# Computed sequence variants of a 92-residue minibinder against 4a-hydroxytetrahydrobiopterin dehydratase

The target is 4a-hydroxytetrahydrobiopterin dehydratase from Cyanophyceae, possibly a single domain of it.

Target sequence: MVLANKANSSPEDIGANLTPDEIKDSLGVLTGWDLVDGHHLHKAWTFQDFSSALDWVSHAGAICEKQGHHADFKLGWGYAEAITYTHQSEGLTRADIALATELDSIEGVDMS

Starting binder sequence: QNPRNRGLTFLLGALAEVDGQPLVLQVWRDEAGRYVVRANRGDPQRERLRSADKAAIAAAVKELDAEYGFKYQNNTQARRTLIEAIEILLAQ

Backbone model:
């Protein structure tokens, strides 16, 4: 059963929680991501319509599956949001930064 | 294709939060060369202004930004405010 072997249930690959300085440095490189409550990263994107936002979330979801690390997404007409943190450590790890970086790299910016 | 967007070219978008709910600002251009400002919650987007007058468009966007505090989310590596983005757009 593939669903029982989801990668985000394997905490050994996530590394230690980032220090506050590491988070600050990462946010200095990431574009538009915010740290919320010292706990998770959040970003929102805008799009021309619901269909464009849905397509972006589908692409973002495929990235999550590829990395074995999954964000929560919010989807509405003309926007999408992503929230990432590492459940097993109740904070941020390098997996969150890697995911945020690749979500920023999704081609077709004018999907918006 | 969304019939509300027929004949329109999407130019930029921004997001704000009003009472815990998203408010999406969009600027489009129609086939007649007029700019269309939409800023509403959910679907459908409510048209706030349609004009070829760039100063009127810039003023409308500035008023909405002053009221709601839109966060401009651009997928480029350059980070810009909504006001900077609209000024660049209209200078073209």
């Amino acid at each position: 059963m593939v669903l029982a072997n989801k990668a985000n249930s394997s905490p050994e690959d996530i590394g230690a929680n980032l220090t506050p300085d590491e988070i600050k440095d990462s946010l200095g490189v990431l574009t538009g991501w915010d740290l919320v409550d010292g706990h998770h990263l959040h970003k929102a994107w805008t799009f021309q319509d619901f269909s464009s936002a849905l397509d972006w979330v589908s692409h973002a979801g495929a990235i999550c599956e590829k990395q074995g690390h999954h964000a929560d997404f919010k989807l509405g007409w003309g926007y999408a949001e992503a929230i990432t943190y590492t459940h097993q450590s109740e904070g941020l790890t390098r997996a969150d930064i890697a995911l945020a970086t690749e979500l920023d790299s999704i081609e077709g910016v004018d999907m918006s | 294709q969304n019939p509300r967007n027929r004949g329109l070219t999407f130019l930029l978008g921004a997001l704000a939060e009003v009472d815990g709910q998203p408010l999406v600002l969009q600027v489009w251009r129609d086939e007649a060369g007029r700019y269309v400002v939409r800023a509403n919650r959910g679907d459908p987007q409510r048209e706030r202004l349609r004009s070829a007058d760039k100063a009127a468009i810039a003023a409308a966007v500035k008023e909405l930004d002053a009221e709601y505090g839109f966060k401009y989310q651009n997928n480029t590596q350059a980070r810009r405010t909504l006001i900077e983005a609209i000024e660049i757009l209209l200078a073209q």

All structures here are computed models, and every effect on binding is a model's estimate rather than a measurement.

1. Variant L to F at position 15 is annotated as affinity-enhancing, with a large predicted gain over the starting design. Position 15 lies on the binder's first strand, where L15 rests against target Y79. F15 keeps that contact and also reaches A44 and E81 of the target. Elsewhere, binder R79 gains a side-chain hydrogen bond to the backbone of target G28. The larger aromatic side chain probably helps by covering more of the target's surface around Y79. F15 is carried forward, and this design becomes the incumbent.

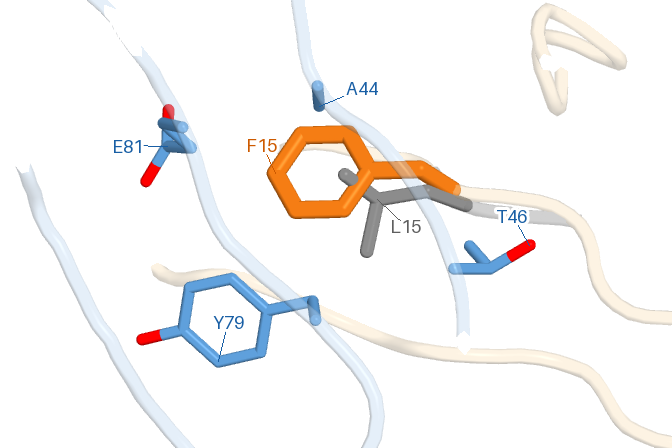
Close-up of L15F, with the old side chain in gray, the new one in orange and target residues A44, T46, Y79 and E81 in blue. Dashes in these pictures mark polar contacts in a single prediction; some don't hold up in repeat predictions, and the text doesn't count them.

2. Should Q to L at position 73 be adopted, the target is predicted to be held more weakly. Position 73 is in a binder loop, where the Q73 side chain hydrogen-bonds to the backbone of target G32 and lies against that residue. L73 still touches G32 and adds contact with K43, but it cannot form the hydrogen bond. The neighboring N74 also loses its contact with target W45 and its hydrogen bond to the backbone of T46. The likely cost is the exchange of a polar side chain for a greasy one where the target offers polar backbone. The incumbent keeps Q73.

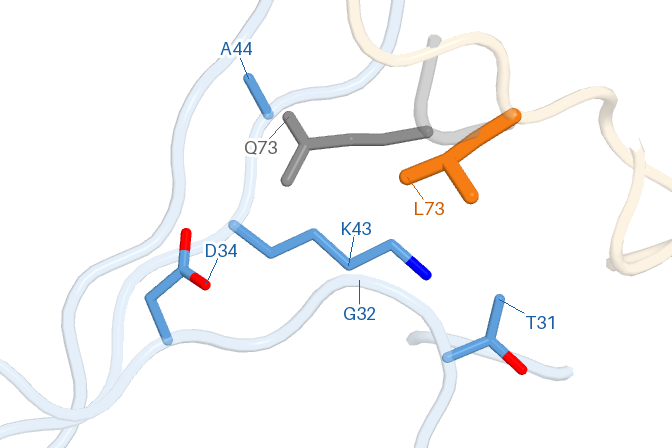
Close-up of Q73L, with target residues T31, G32, D34, K43 and A44 drawn.

3. Relative to the incumbent, F to W at position 10 together with W to F at position 28 makes the predicted interaction with the target stronger. The two positions sit on the binder's first and second strands. F10 contacts F47 and Q48 of the target; W10 holds both and adds T46 and S112. In contrast, W28 lies against Q48, while F28 only grazes it. Binder residues N2 and R4 now meet target W77, and the N5 side chain hydrogen-bonds to the backbone of Q48, although Q26 no longer lies against W77. The broader contact of W10 may contribute, but the edits are made together and neither can be credited alone. Both are carried forward in the new incumbent.

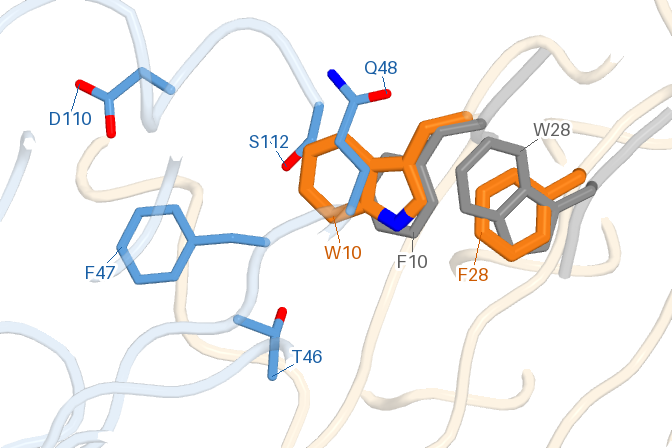
Close-up of F10W and W28F, with target residues T46, F47, Q48, D110 and S112 drawn.

4. There is reason to expect that V to A at position 24 makes binding to the target weaker. This second-strand residue sits in the incumbent against T46, G78 and Y79 of the target. A24 makes only marginal contact with W77, G78 and Y79. W10 gains contact with target M111, but Q73 loses its backbone hydrogen bond to K43, and N74 loses both its hydrogen bond to the backbone of T46 and its contact with V109. The smaller side chain probably leaves this patch thinly covered. V24 stays.

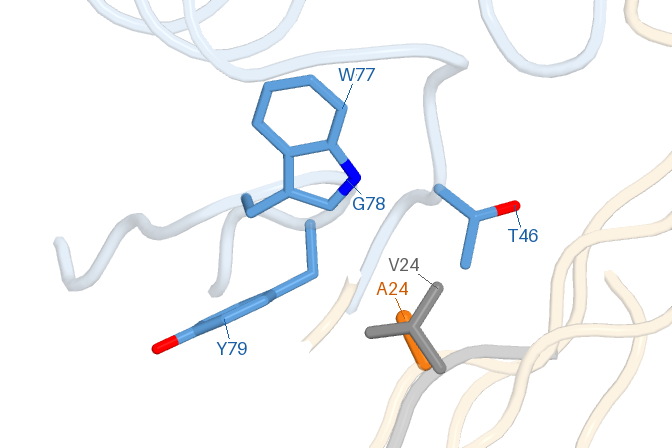
Close-up of V24A, with target residues T46, W77, G78 and Y79 drawn.

5. Scored against the incumbent, the Q to N variant at position 26 earns a predicted verdict of strongly detrimental. On the second strand, the Q26 side chain hydrogen-bonds to the backbone of target F47 and Q48 and to W77. N26 has the same amide group on a shorter side chain, and only a slight touch on F47 remains. Hydrogen bonds from Q73 and N74 to the target disappear as well. The simplest inference is that N is too short to reach the partners Q26 holds. The incumbent is unchanged.

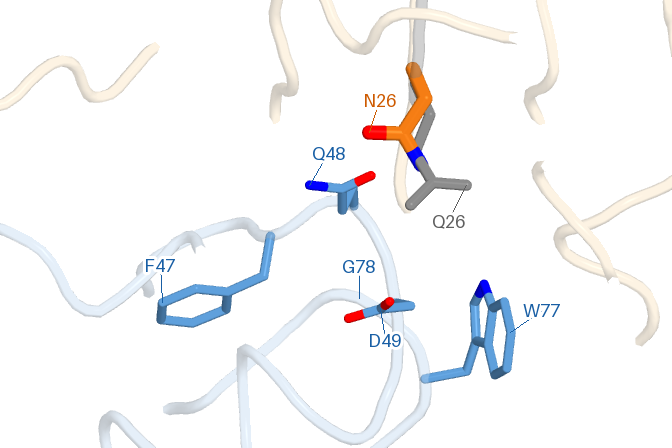
Close-up of Q26N, with target residues F47, Q48, D49, W77 and G78 drawn.

6. Once F to L at position 28 is introduced, the predicted interaction between this binder and the target weakens. F28, on the second strand, only grazes target Q48, and L28 makes no lasting contact with the target at all. W10 gains contact with M111, while Q26 loses its hydrogen bond to W77 and the Q73 and N74 hydrogen bonds to K43 and T46 are also lost. So little direct contact is at stake that position 28 itself does not explain the result. F28 is retained.

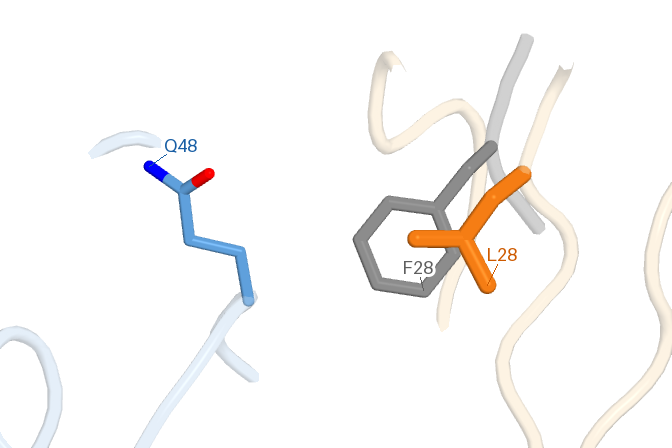
Close-up of F28L, with target residue Q48 drawn.

7. Variant Q to H at position 73 is annotated as affinity-preserving, its predicted binding being about the same as the incumbent's. H73 gives up the loop's hydrogen bonds to G32 and K43 but stays in contact with both residues, and its side chain hydrogen-bonds to the backbone of target A44. N74 loses its contacts with T46 and V109, and the backbone of binder T76 loses its hydrogen bond to T31. One plausible reading is that the new polar contact offsets those losses. With no clear gain, Q73 remains in the incumbent.

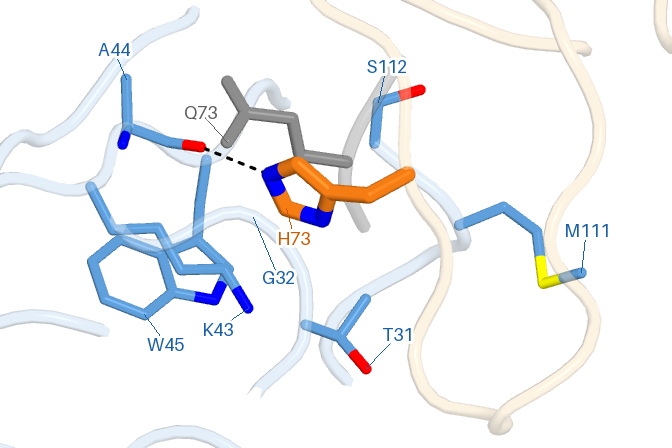
Close-up of Q73H, with target residues T31, G32, K43, A44, W45, M111 and S112 drawn.

8. Should Q to Y at position 73 and N to F at position 74 be adopted together, the target is predicted to be held more weakly. Y73 spreads over G32, K43 and A44 of the target but makes none of Q73's hydrogen bonds. N74 contacts W45 and V109 and hydrogen-bonds to the backbone of T46; F74 manages only a slight touch on D110. Hydrogen bonds from Q26 to W77 and from binder R79 to the backbone of G28 and L30 also vanish. The added aromatic bulk probably does not repay the lost polar contacts, though the two edits cannot be separated. Neither is kept.

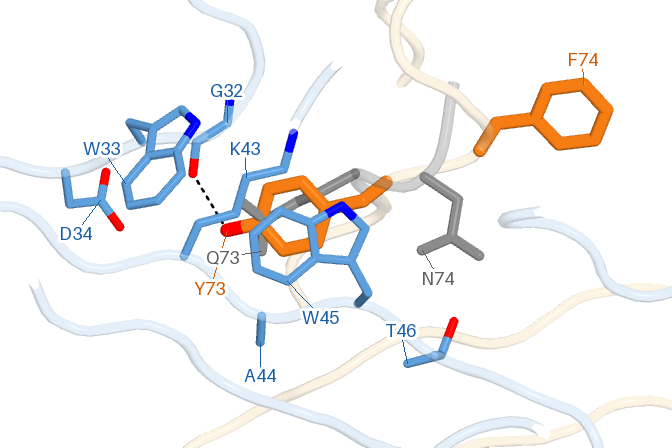
Close-up of Q73Y and N74F, with target residues G32, W33, D34, K43, A44, W45 and T46 drawn.

9. Relative to the incumbent, F to A at position 28 with N to T at position 74 makes the predicted interaction with the target much weaker. A28 has no lasting contact, and T74 merely brushes T31, K43 and S112 where N74 held W45, V109 and T46. Binder K71 gains a hydrogen bond to the backbone of G32, but W10 loses T46, and the hydrogen bonds from the G13 backbone to T46 and from Q26 to W77 are gone. Both new side chains are smaller, which may loosen the interface, but the share owed to each is unknown. The incumbent stands.

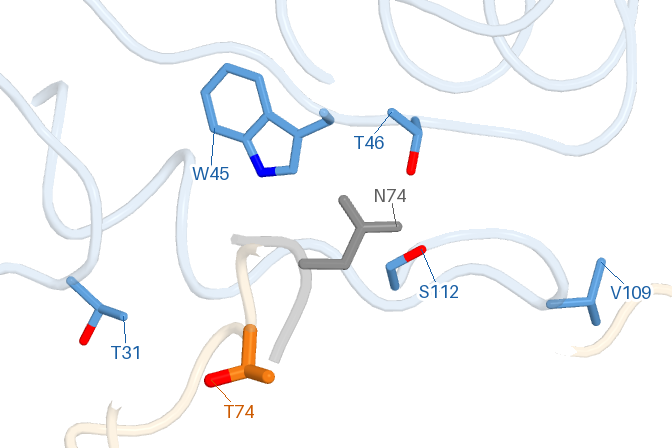
Close-up of N74T, with target residues T31, W45, T46, V109 and S112 drawn.

10. There is reason to expect that N to Q at position 5 makes binding to the target weaker. In this loop near the binder's start, the N5 side chain hydrogen-bonds to the backbone of target Q48. Q5 finds no stable partner on the target. W10 gains M111, but N2, R4 and Q26 all lose their contacts with W77. The longer side chain probably fails to place its amide where N5 does. N5 is kept.

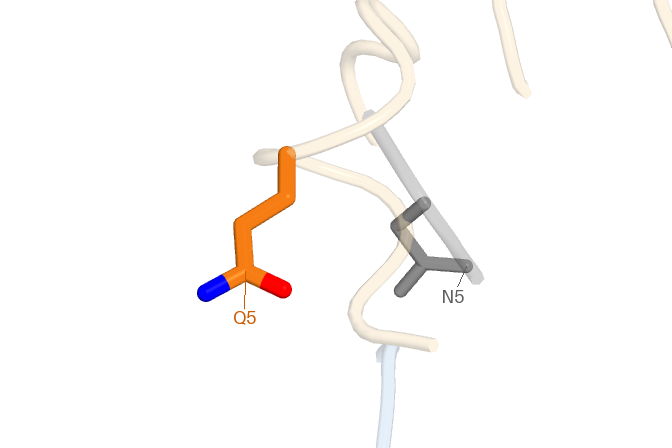
Close-up of N5Q, with the old binder laid onto the new pose and no target residue close enough to be drawn.

11. Scored against the incumbent, the Q to R variant at position 26 also receives a predicted verdict, here strongly detrimental. R26 still hydrogen-bonds to the backbone of target Q48 and lies against that residue, but the hydrogen bonds to F47 and W77 are lost. Q73 loses its backbone hydrogen bond to K43, and N74 loses T46 and V109. A longer, positively charged side chain seems a poor stand-in for the neutral amide of Q26. The incumbent does not change.

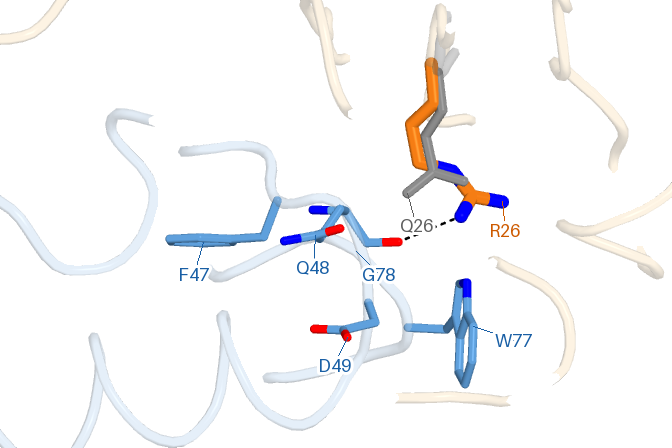
Close-up of Q26R, with target residues F47, Q48, D49, W77 and G78 drawn.

12. Once N to Y at position 5 is introduced, the predicted interaction between this binder and the target weakens greatly. Y5 lies against target W77 and hydrogen-bonds to it, yet the N5 hydrogen bond to the backbone of Q48 is gone. R4 and Q26 lose their own contacts with W77, and Q73 loses its backbone hydrogen bond to K43. The bulky ring probably takes over space at W77 that other binder residues were using. N5 remains.

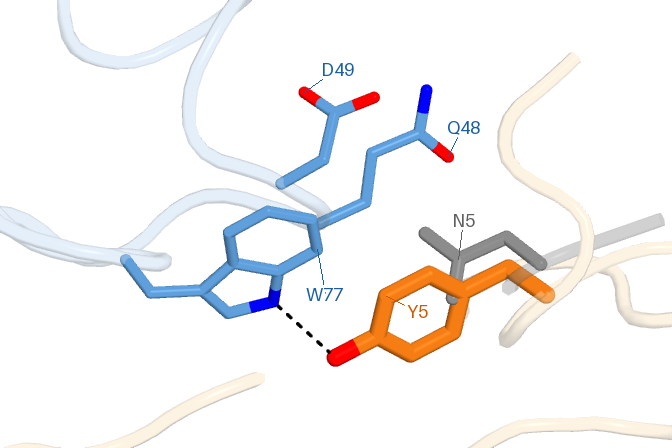
Close-up of N5Y, with target residues Q48, D49 and W77 drawn.

13. Variant Q to R at position 73 is annotated as affinity-preserving, with predicted binding about level with the incumbent's. R73 keeps the side-chain hydrogen bond to the backbone of G32, touches K43 and forms a salt bridge with target D34. Against this, the Q73 backbone hydrogen bond to K43, the N74 contacts with T46 and V109, and the T76 backbone hydrogen bond to T31 are lost. The new charge pairing may balance those losses. Q73 is retained.

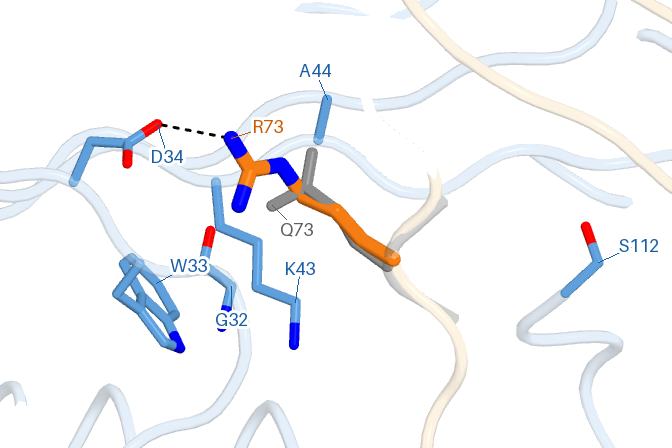
Close-up of Q73R, with target residues G32, W33, D34, K43, A44 and S112 drawn.

14. Should G to F at position 42 be adopted, the target is predicted to be held much more weakly. G42 is a loop residue that only skims target W77 and Y79. The model cannot place F42 reliably, so its contacts are unknown. A large side chain may simply not fit where glycine passes so close to the target. G42 stays.

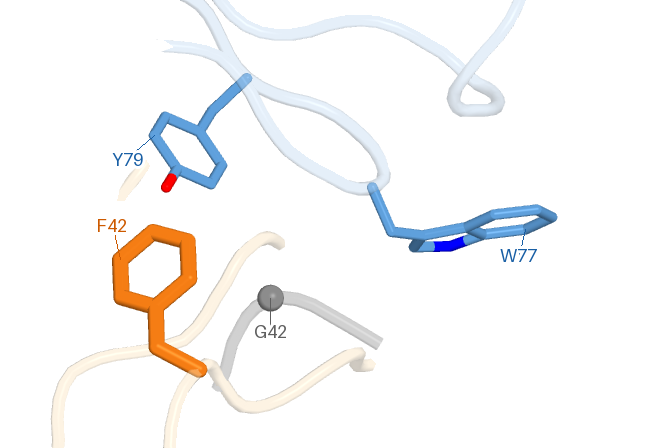
Close-up of G42F, with the variant laid onto the earlier design's pose and target residues W77 and Y79 drawn.

15. Relative to the incumbent, K to M at position 71 makes the predicted interaction with the target weaker. In its loop, K71 forms a salt bridge with target D34, whereas M71 only grazes that residue. The Q73 backbone hydrogen bond to K43 and the N74 contacts with T46 and V109 go too. An uncharged side chain cannot pair with the acidic D34, which is the likely cost. K71 is kept.

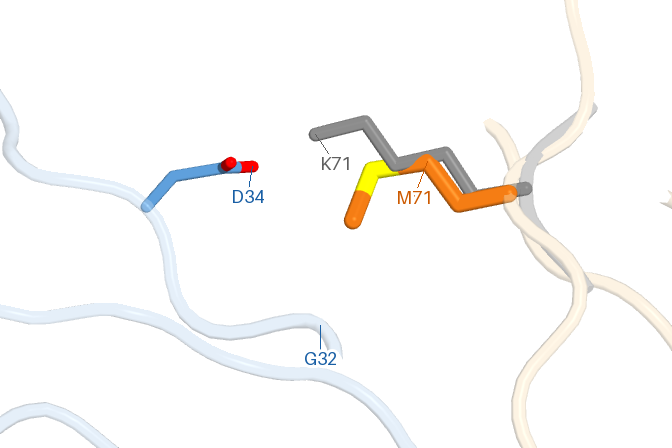
Close-up of K71M, with target residues G32 and D34 drawn.

16. There is reason to expect that G to H at position 13 combined with Q to N at position 26 makes binding to the target much weaker. The G13 backbone hydrogen-bonds to target T46, and Q26 holds F47, Q48 and W77. Neither replacement is placed reliably by the model, so the new contacts cannot be described. Q26N alone already carries a large predicted loss, which leaves the effect of G13H unresolved. Both original residues stay.

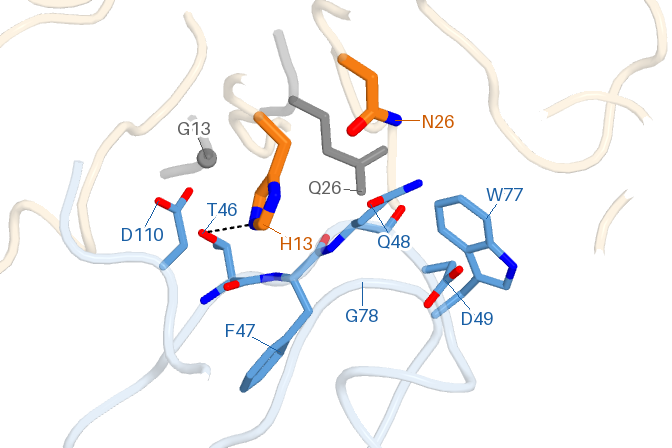
Close-up of G13H and Q26N, with target residues T46, F47, Q48, D49, W77, G78 and D110 drawn.

The overall best design is therefore the incumbent set by variant 3, which carries L15F, F10W and W28F. It is predicted to bind far better than the starting design.

Final binder sequence: QNPRNRGLTWLLGAFAEVDGQPLVLQVFRDEAGRYVVRANRGDPQRERLRSADKAAIAAAVKELDAEYGFKYQNNTQARRTLIEAIEILLAQ

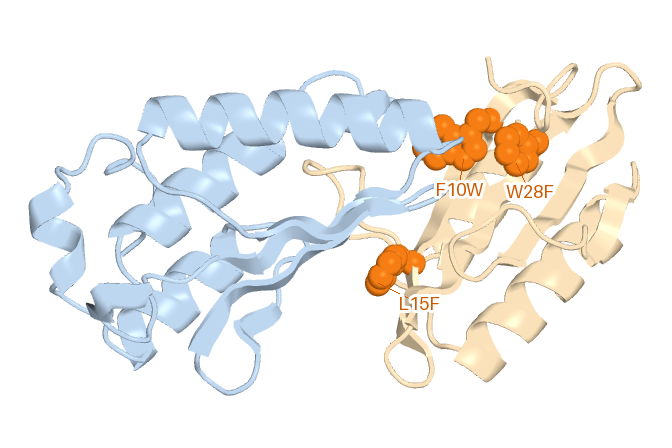
The whole final complex, with the target in pale blue, the binder in pale orange and the side chains that differ from the start as orange spheres.

Overall, the predictions favor a binder that lays nonpolar side chains on the target's strand surface and surrounds them with well-fitted polar contacts. Position 15 favors a large aromatic, F over L, against A44, Y79 and E81, and position 24 favors V over the smaller A. W at position 10 makes broad contact but is tested only alongside W28F. F at position 28 is preferred to L for reasons the contacts do not show. Position 26 calls for Q itself, since both the shorter N and the charged R are predicted to be far worse, and position 5 favors N over Q or Y. Position 71 needs a positive charge to meet D34. Position 73 accepts Q, H or R, all able to hydrogen-bond to the target there, but not L; Y is doubtful, having been tried only with N74F. N74 is best left alone, though its replacements appear only in pairs. The predictions advise against bulk at G42, and G13 is worth keeping for its backbone hydrogen bond to T46, with the effect of replacing it still untested in isolation.